# Swaps in a minibinder against an Aliiroseovarius protein

The target was a zinc- or iron-chelating domain-containing protein from Aliiroseovarius, or possibly one domain of it. The site was mostly helical, with leucines and alanines lying among several arginines.

Target sequence: MTSPPDPQDMSALVADCAACAGLCCVAPGFDAGDDFAFDKRALAPCRHLGDDNLCRIHETLEDQGFPGCARFDCKGAGPYVMTHIFPRKRWRKDRETLEAIAEAYRRMRAICDMIELFRAAERLPLSPAQETARRDMLDRLLPRPAWTADTLAQAEQGGILSDARAVLSGFRDAATRHQVLRPPCPEHRLS

Starting binder, 64 residues: SELAFIYLYINLMEDFNDKVADEMLEMLRSHRPSEEDIEKMAEVLKKYPNDPEKILKKIKKILK

Co-folded model of the target and the binder:
């Protein structure tokens, strides 16, 4: 039996904008300023979002006043929601569907942020017990079978993000040792 | 850089109460600091390991 990829293989879902139904251009709101050329309310589709769920100005985002969008990375949250949680749903069809998808997206964004941190923590000088705790938390953050809207809501209500923060807090000594012993980066020494 | 952010995140959780730490983490996420800014913040933590008020002041200055 071939094992599936590492359960943290959420990174393989990043940047598949065709799979995410344009959720980053719909769900979040943003304010006009240095990062966005105009205001957009949450749940209102961006005026640059095409019917193909792609941003029509993606190649010129910074030039058009959207450096915030150019820096944005949902870390796989959009593709996960549209592939695993709502595989046959379209947010354009009705308000109730849009709200459900957007709420799952918000929750999944927070999960993906934690997944990234727990994957990166593998490079810390963790003890064997700490490495076990890291892996166990990753299994909770990316479960089998995949999240549903209900199980994701239940996990948030049950404090999964607080639990993840508590596990990360336990890595403080390892993170400190890594940062203290890290040689200064030559390019950053003078800045 | 991800490791510098982990270091920053953990120390903010440990140096402040949970409510303050959550507010600071939301501020960091909403400003989306560059890799350079994250490294500057990590250096502040290394330079002032026992001075959370100075850490907070300098981190806020980096974030504007």
């Amino acid at each position: 039996m071939t094992s599936p990829p590492d359960p943290q293989d959420m990174s393989a879902l990043v940047a598949d904008c065709a799979a995410c139904a344009g959720l980053c251009c719909v769900a979040p709101g943003f304010d006009a300023g240095d990062d966005f050329a105009f205001d957009k309310r949450a749940l209102a589709p961006c005026r640059h979002l095409g019917d193909d769920n792609l941003c029509r100005i993606h190649e010129t985002l910074e030039d058009q006043g959207f450096p915030g969008c150019a820096r944005f990375d949902c870390k796989g949250a959009g593709p996960y929601v549209m592939t695993h949680i709502f595989p046959r749903k379209r947010w354009r069809k009705d308000r109730e569907t849009l709200e459900a998808i957007a709420e799952a997206y918000r929750r999944m964004r927070a999960i993906c942020d934690m997944i990234e941190l727990f994957r990166a923590a593998e490079r810390l000088p963790l003890s064997p017990a700490q490495e076990t705790a890291r892996r166990d938390m990753l299994d909770r953050l990316l479960p089998r079978p995949a999240w549903t809207a209900d199980t994701l809501a239940q996990a948030e209500q049950g404090g999964i993000l607080s639990d993840a923060r508590a596990v990360l807090s336990g890595f403080r000594d390892a993170a400190t040792r890594h940062q203290v012993l890290r040689p200064p980066c030559p390019e950053h020494r003078l800045s | 850089s991800e490791l510098a952010f982990i270091y920053l995140y953990i120390n903010l959780m440990e140096d402040f109460n949970d409510k303050v730490a959550d507010e600071m983490l939301e501020m960091l996420r909403s400003h989306r600091p560059s890799e350079e800014d994250i490294e500057k913040m990590a250096e502040v933590l290394k330079k002032y390991p026992n001075d959370p008020e100075k850490i907070l002041k300098k981190i806020k200055k980096i974030l504007k």

All structures and outcomes here were computed, and none was tested in the laboratory.

At the start, the binder's first helix lay against the target stretches 114–124 and 165–179. A script chose the swaps, all in the binder, and each candidate was built on and compared with the baseline, the best design up to that point.

## L3P, I6L and I55V

L3P, I6L and I55V raised predicted affinity, and this candidate became the baseline. In helix 1, L6 kept the isoleucine's contacts with target L117, A120 and A121 and also reached L124 and L168. Leucine branches farther from the backbone, which may have suited this nonpolar patch. Binder P3 retained target R123 and H178 but gave up A120 and L124, while position 55 had no lasting contact either way. No swap could be credited alone.

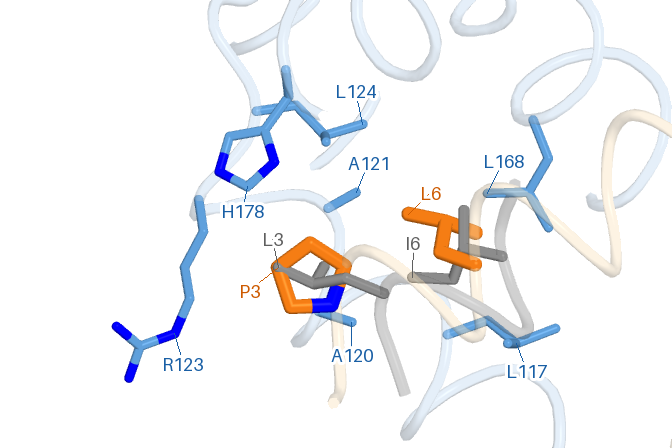
I6L and L3P near target L117, R123, L124 and L168, with old side chains gray, new ones orange and target residues blue. Only one of the repeated predictions is pictured each time, with dashes for its possible hydrogen bonds; the text counts only contacts that most of the models share.

## A4V, L6R, M13Q and E14K

With A4V, L6R, M13Q and E14K, predicted binding was far weaker, so the baseline stayed. The binder could not be placed reliably. L6R brought a charge to the nonpolar patch, and E14K put a positive side chain where glutamate had touched target R172 and hydrogen-bonded to S169. Either could have hurt, as could a more polar residue at 13, beside target L168.

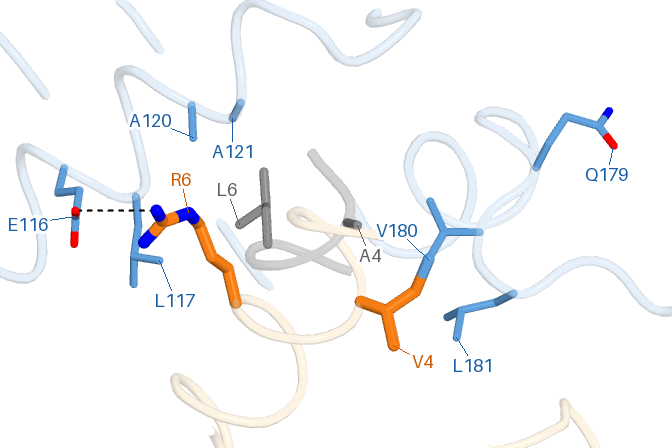
L6R and A4V, shown with target L117, A120, A121 and Q179.

## I10K, M13F, R29E and E35L

The candidate carrying I10K, M13F, R29E and E35L had much lower predicted affinity and was dropped. Its bound position was uncertain. In the baseline, I10 had rested on target L168, F171 and R172, probably a poor setting for lysine. R29E, in helix 2, replaced the salt-bridge partner of target D113 with a like charge.

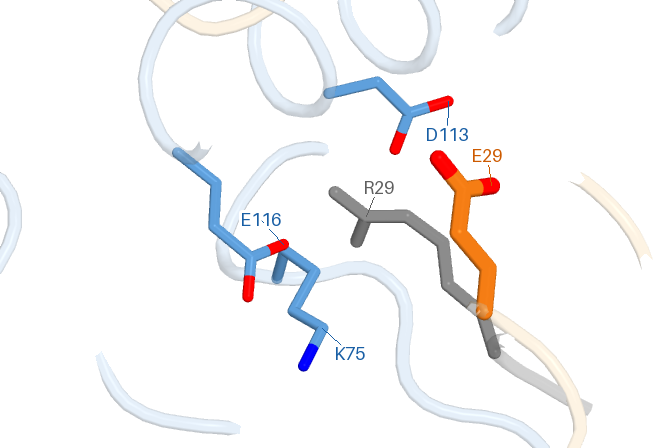
R29E overlaid on the baseline pose, near target K75, D113 and E116.

## M13I, L25Y and A42I

M13I, L25Y and A42I weakened predicted binding sharply and were not kept. No dependable complex emerged. Binder M13 had touched target R165, L168 and S169, binder L25 had grazed D113, and A42, in helix 3, had sat against target Q179. Added bulk or branching might have crowded the interface, but these contacts identified no culprit.

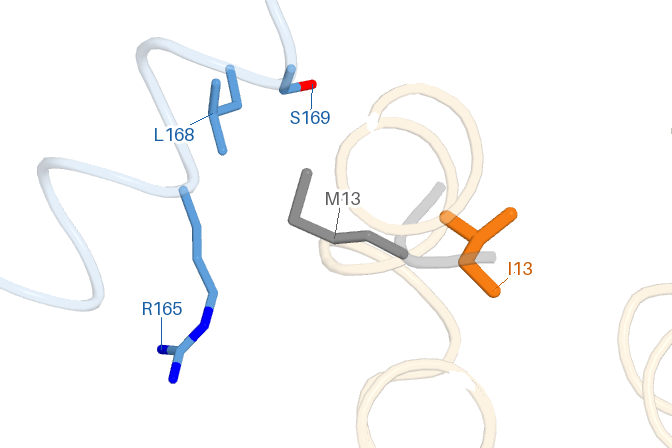
M13I overlaid on the baseline pose, beside target R165, L168 and S169.

## L25Y and L28V

After L25Y and L28V, predicted binding was stronger, and both swaps entered the baseline. Where leucine had only brushed target D113, Y25 reached from helix 2 onto target L117, plausibly extending the nonpolar interface with its ring. Position 28 stayed clear of the target, though an effect within the binder remained possible. Elsewhere, binder Y9 gained target M114 and binder H31 gained R71, while binder F5 lost L117 and binder M13 and E14 lost S169.

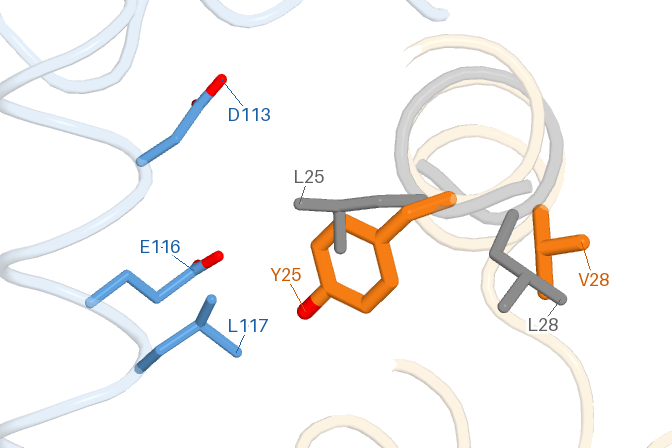
L25Y and L28V, with target D113, E116 and L117.

## V20T, P33A and L45A

V20T, P33A and L45A lowered predicted affinity, leaving the baseline in place. None of these positions held a stable target contact before or after, yet binder Y7 lost target T176 and binder I10 lost L168. The cost may have come indirectly, through the binder's own packing or loop shape.

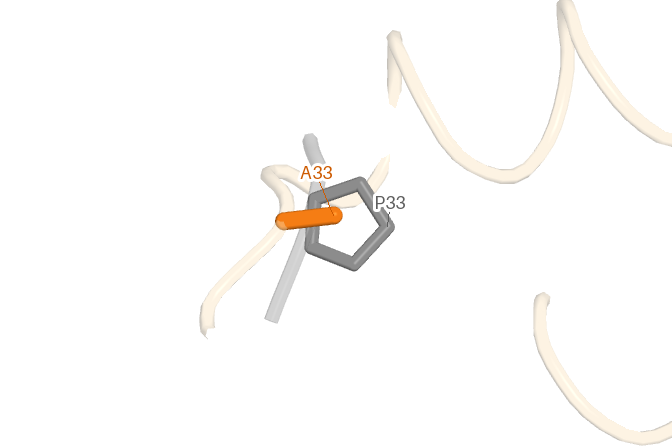
P33A, with no target residue near enough to be drawn.

## E2Q, L6R and I10V

E2Q, L6R and I10V gave far weaker predicted binding and were discarded. The prediction did not settle on a binding mode. Arginine again displaced the leucine that had covered target L117, A121, L124 and L168, and burying a charge is generally costly. Valine also shortened the side chain facing target F171, and binder E2 had touched A120, so the effects were not separable.

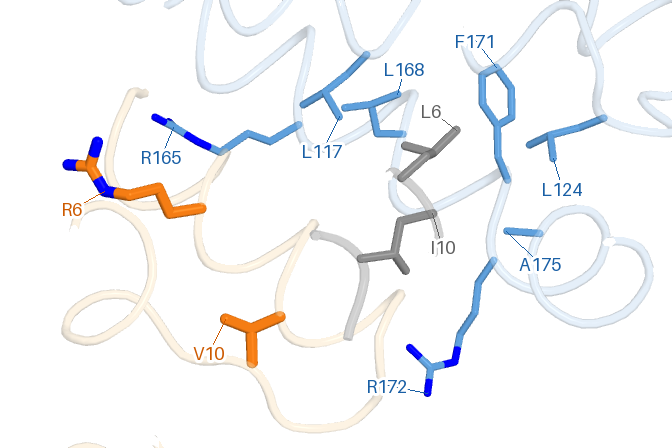
L6R and I10V overlaid on the baseline pose, among target L117, L124, L168 and F171.

## E2D, L6R and R29K

With E2D, L6R and R29K, predicted affinity fell steeply, and the baseline stood. No trustworthy placement was found. Two swaps conserved charge: E2D beside target A120, and R29K at a position that by then formed a salt bridge with target E116. That left L6R, in its nonpolar surroundings, as the likeliest cause.

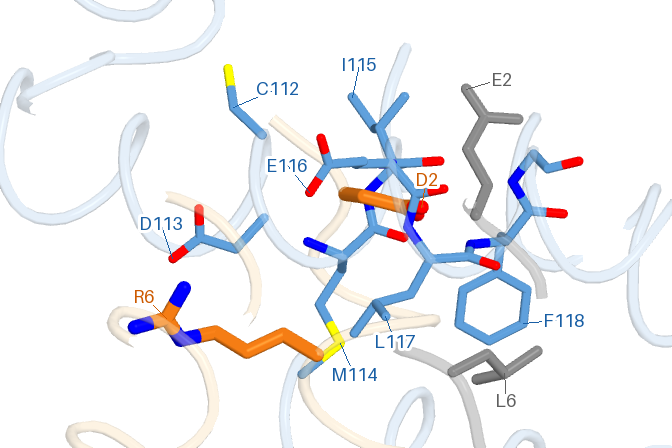
L6R and E2D overlaid on the baseline pose, alongside target C112 through R119.

## A4V, L6G and I10G

A4V, L6G and I10G made predicted binding much weaker and were rejected. The arrangement of the complex was unresolved. Binder A4 had only skimmed target Q179, but L6 and I10 had covered target L117, L124, L168 and F171 between them. Glycine removed those side chains and tends to destabilize helices, so both packing and fold may have suffered.

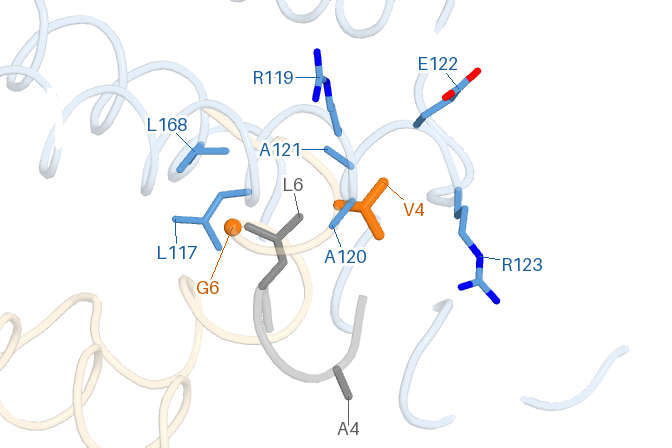
L6G and A4V overlaid on the baseline pose, near target L117, A120, A121 and L168.

## Y9G and R29E

The pair Y9G and R29E had far lower predicted affinity and was set aside. It yielded no reliable bound structure. Binder Y9 had lain against target M114, L117 and L168 and hydrogen-bonded to R165, roles that glycine could hardly fill. R29E reversed the charge facing target E116, so either swap could have contributed.

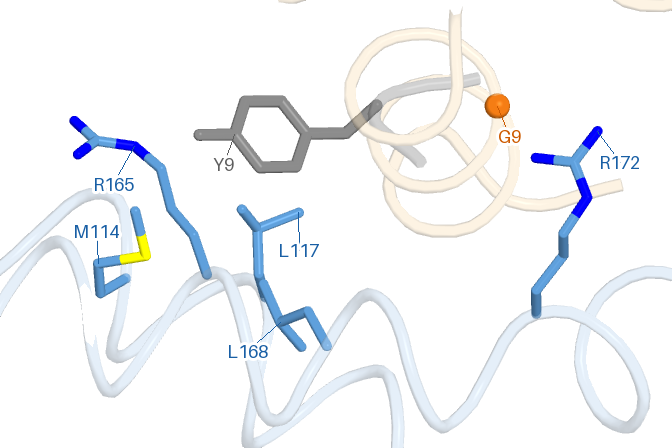
Y9G overlaid on the baseline pose, with target M114, L117, R165 and L168.

## E2F, E14L and D18V

E2F, E14L and D18V weakened predicted binding, and the baseline was retained. Binder F2 added target E116 to its contact with A120, and L14 added target S169 to R172. However, V18 touched target R165 without the aspartate's salt bridge, binder L6 lost L168, and binder Y9 lost M114. The new contacts, including a salt bridge from binder D15 to target R172, apparently did not repay these losses.

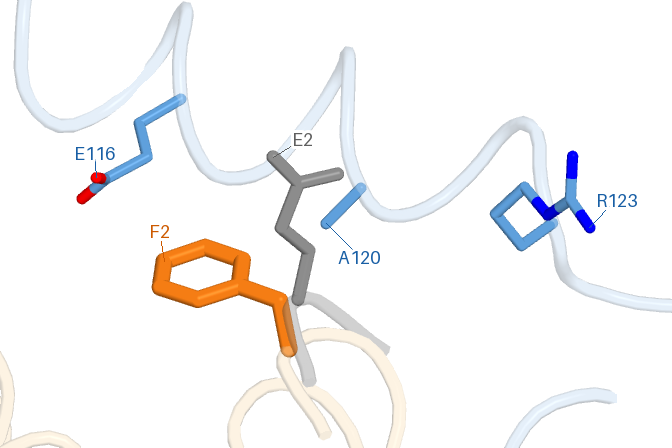
E2F beside target E116, A120 and R123.

## M13I, D15I, N17D and M27I

With M13I, D15I, N17D and M27I, predicted affinity was higher, and all four were carried forward. Binder I13 kept target R165 but lost L168, and the other positions had no persistent target contact, so the contacts did not explain the gain. M13I and L25Y had now each appeared in an improved candidate, which cast suspicion on their earlier companion A42I without proving it responsible.

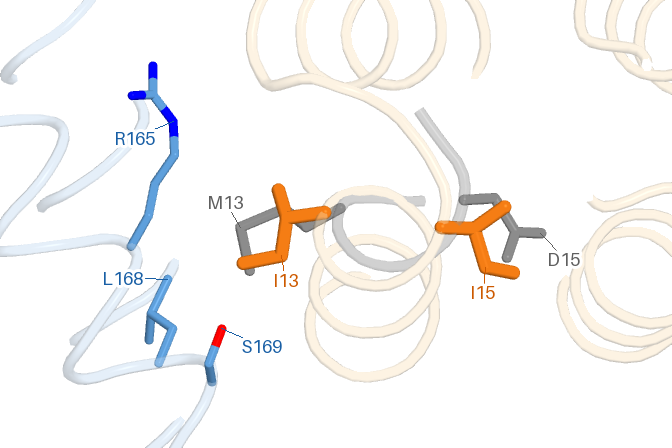
M13I and D15I, with target R165, L168 and S169.

## D18N, R29L and E39K

D18N, R29L and E39K left predicted binding far weaker and were not adopted. The binder's placement became unreliable. In the baseline, D18 and R29 had formed salt bridges with target R165 and E116, respectively, and binder E39 had hydrogen-bonded to Q179. Removing two charges and reversing a third probably undid this polar support.

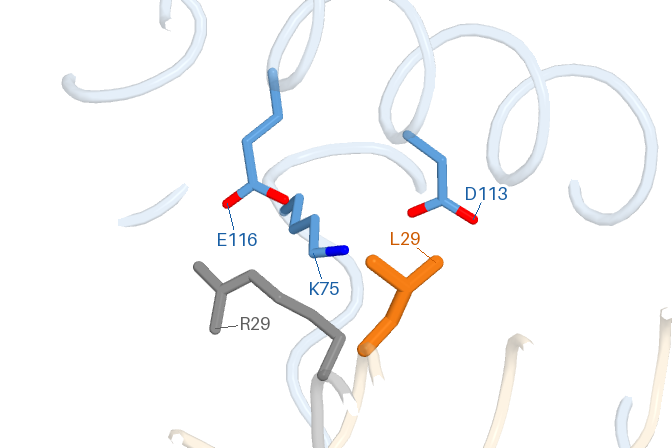
R29L overlaid on the baseline pose, near target K75, D113 and E116.

## Y7W, D37T and M41I

Y7W, D37T and M41I strengthened predicted binding and joined the baseline. In helix 1, W7 met target A175, T176 and Q179, just as tyrosine had. Its larger ring may have covered them more fully, but the helix 3 swaps, which had no lasting target contact, could also have helped through the fold.

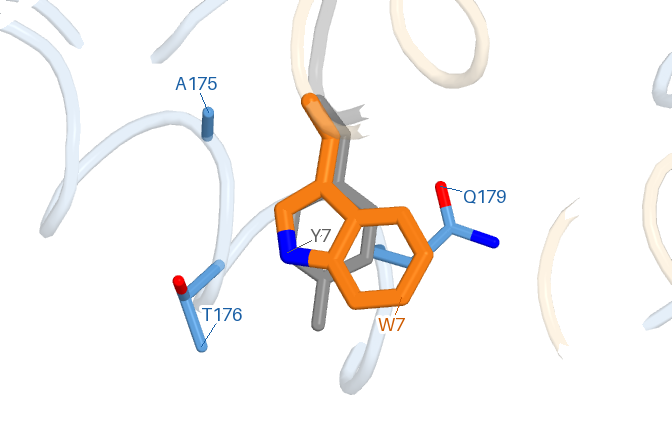
Y7W against target A175, T176 and Q179.

## A4N and K64N

After A4N and K64N, predicted affinity was lower, so neither was kept. Binder N4 only grazed target Q179, as alanine had, and now also R182. At the binder's C-terminus, N64 lost the lysine's salt bridge to target D34, and the hydrogen bond from binder E39 to Q179 also disappeared. These polar losses plausibly explained the decline.

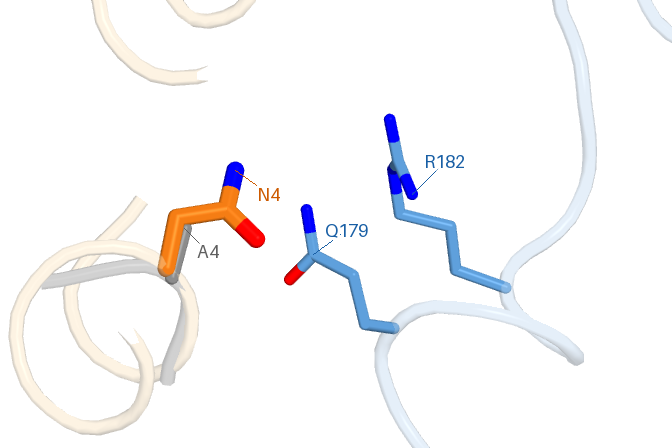
A4N near target Q179 and R182.

## The final design

The best design was the baseline reached with Y7W, D37T and M41I, and its predicted binding was far stronger than the starting binder's. It also carried L3P, I6L, M13I, D15I, N17D, L25Y, M27I, V28 from L28V, and I55V, and its interface was modelled with confidence.

Final sequence: SEPAFLWLYINLIEIFDDKVADEMYEIVRSHRPSEETIEKIAEVLKKYPNDPEKVLKKIKKILK

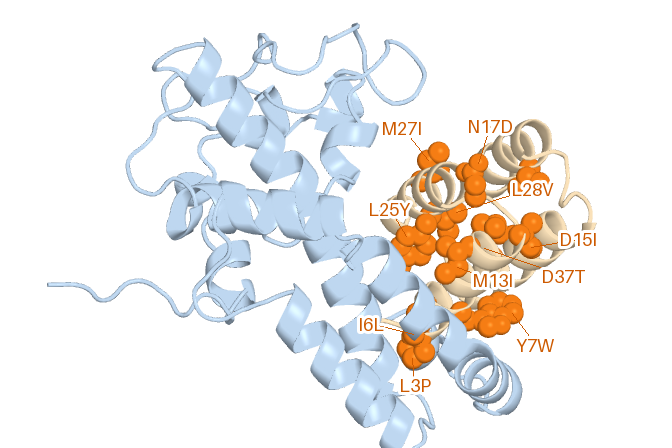
The final complex, with the target pale blue, the binder pale orange and side chains that differ from the start as orange spheres.

## What the target wanted from a binder

The predictions favored a nonpolar face on helix 1: leucine at 6 against target L117, A120, A121, L124 and L168, isoleucine at 10 against L168 and F171, and tyrosine at 9 to cover M114 and hydrogen-bond to R165. Aromatic residues flanked this core, with binder W7 on target A175, T176 and Q179, and binder Y25 on L117.

Around the core, they favored complementary charges. Binder E14 paired with target R172, D18 and D22 with target R165, E26 with target R109, and E35 with target R189. Binder R29 and K64 met target E116 and D34, respectively.

Predicted affinity was lower in candidates that put a positive charge at 6 or 10, put glycine at 6, 9 or 10, or gave up the original charge at 18, 29 or 64. Because swaps always came in groups, each of these was an inferred risk to avoid, with arginine at 6 the most often implicated.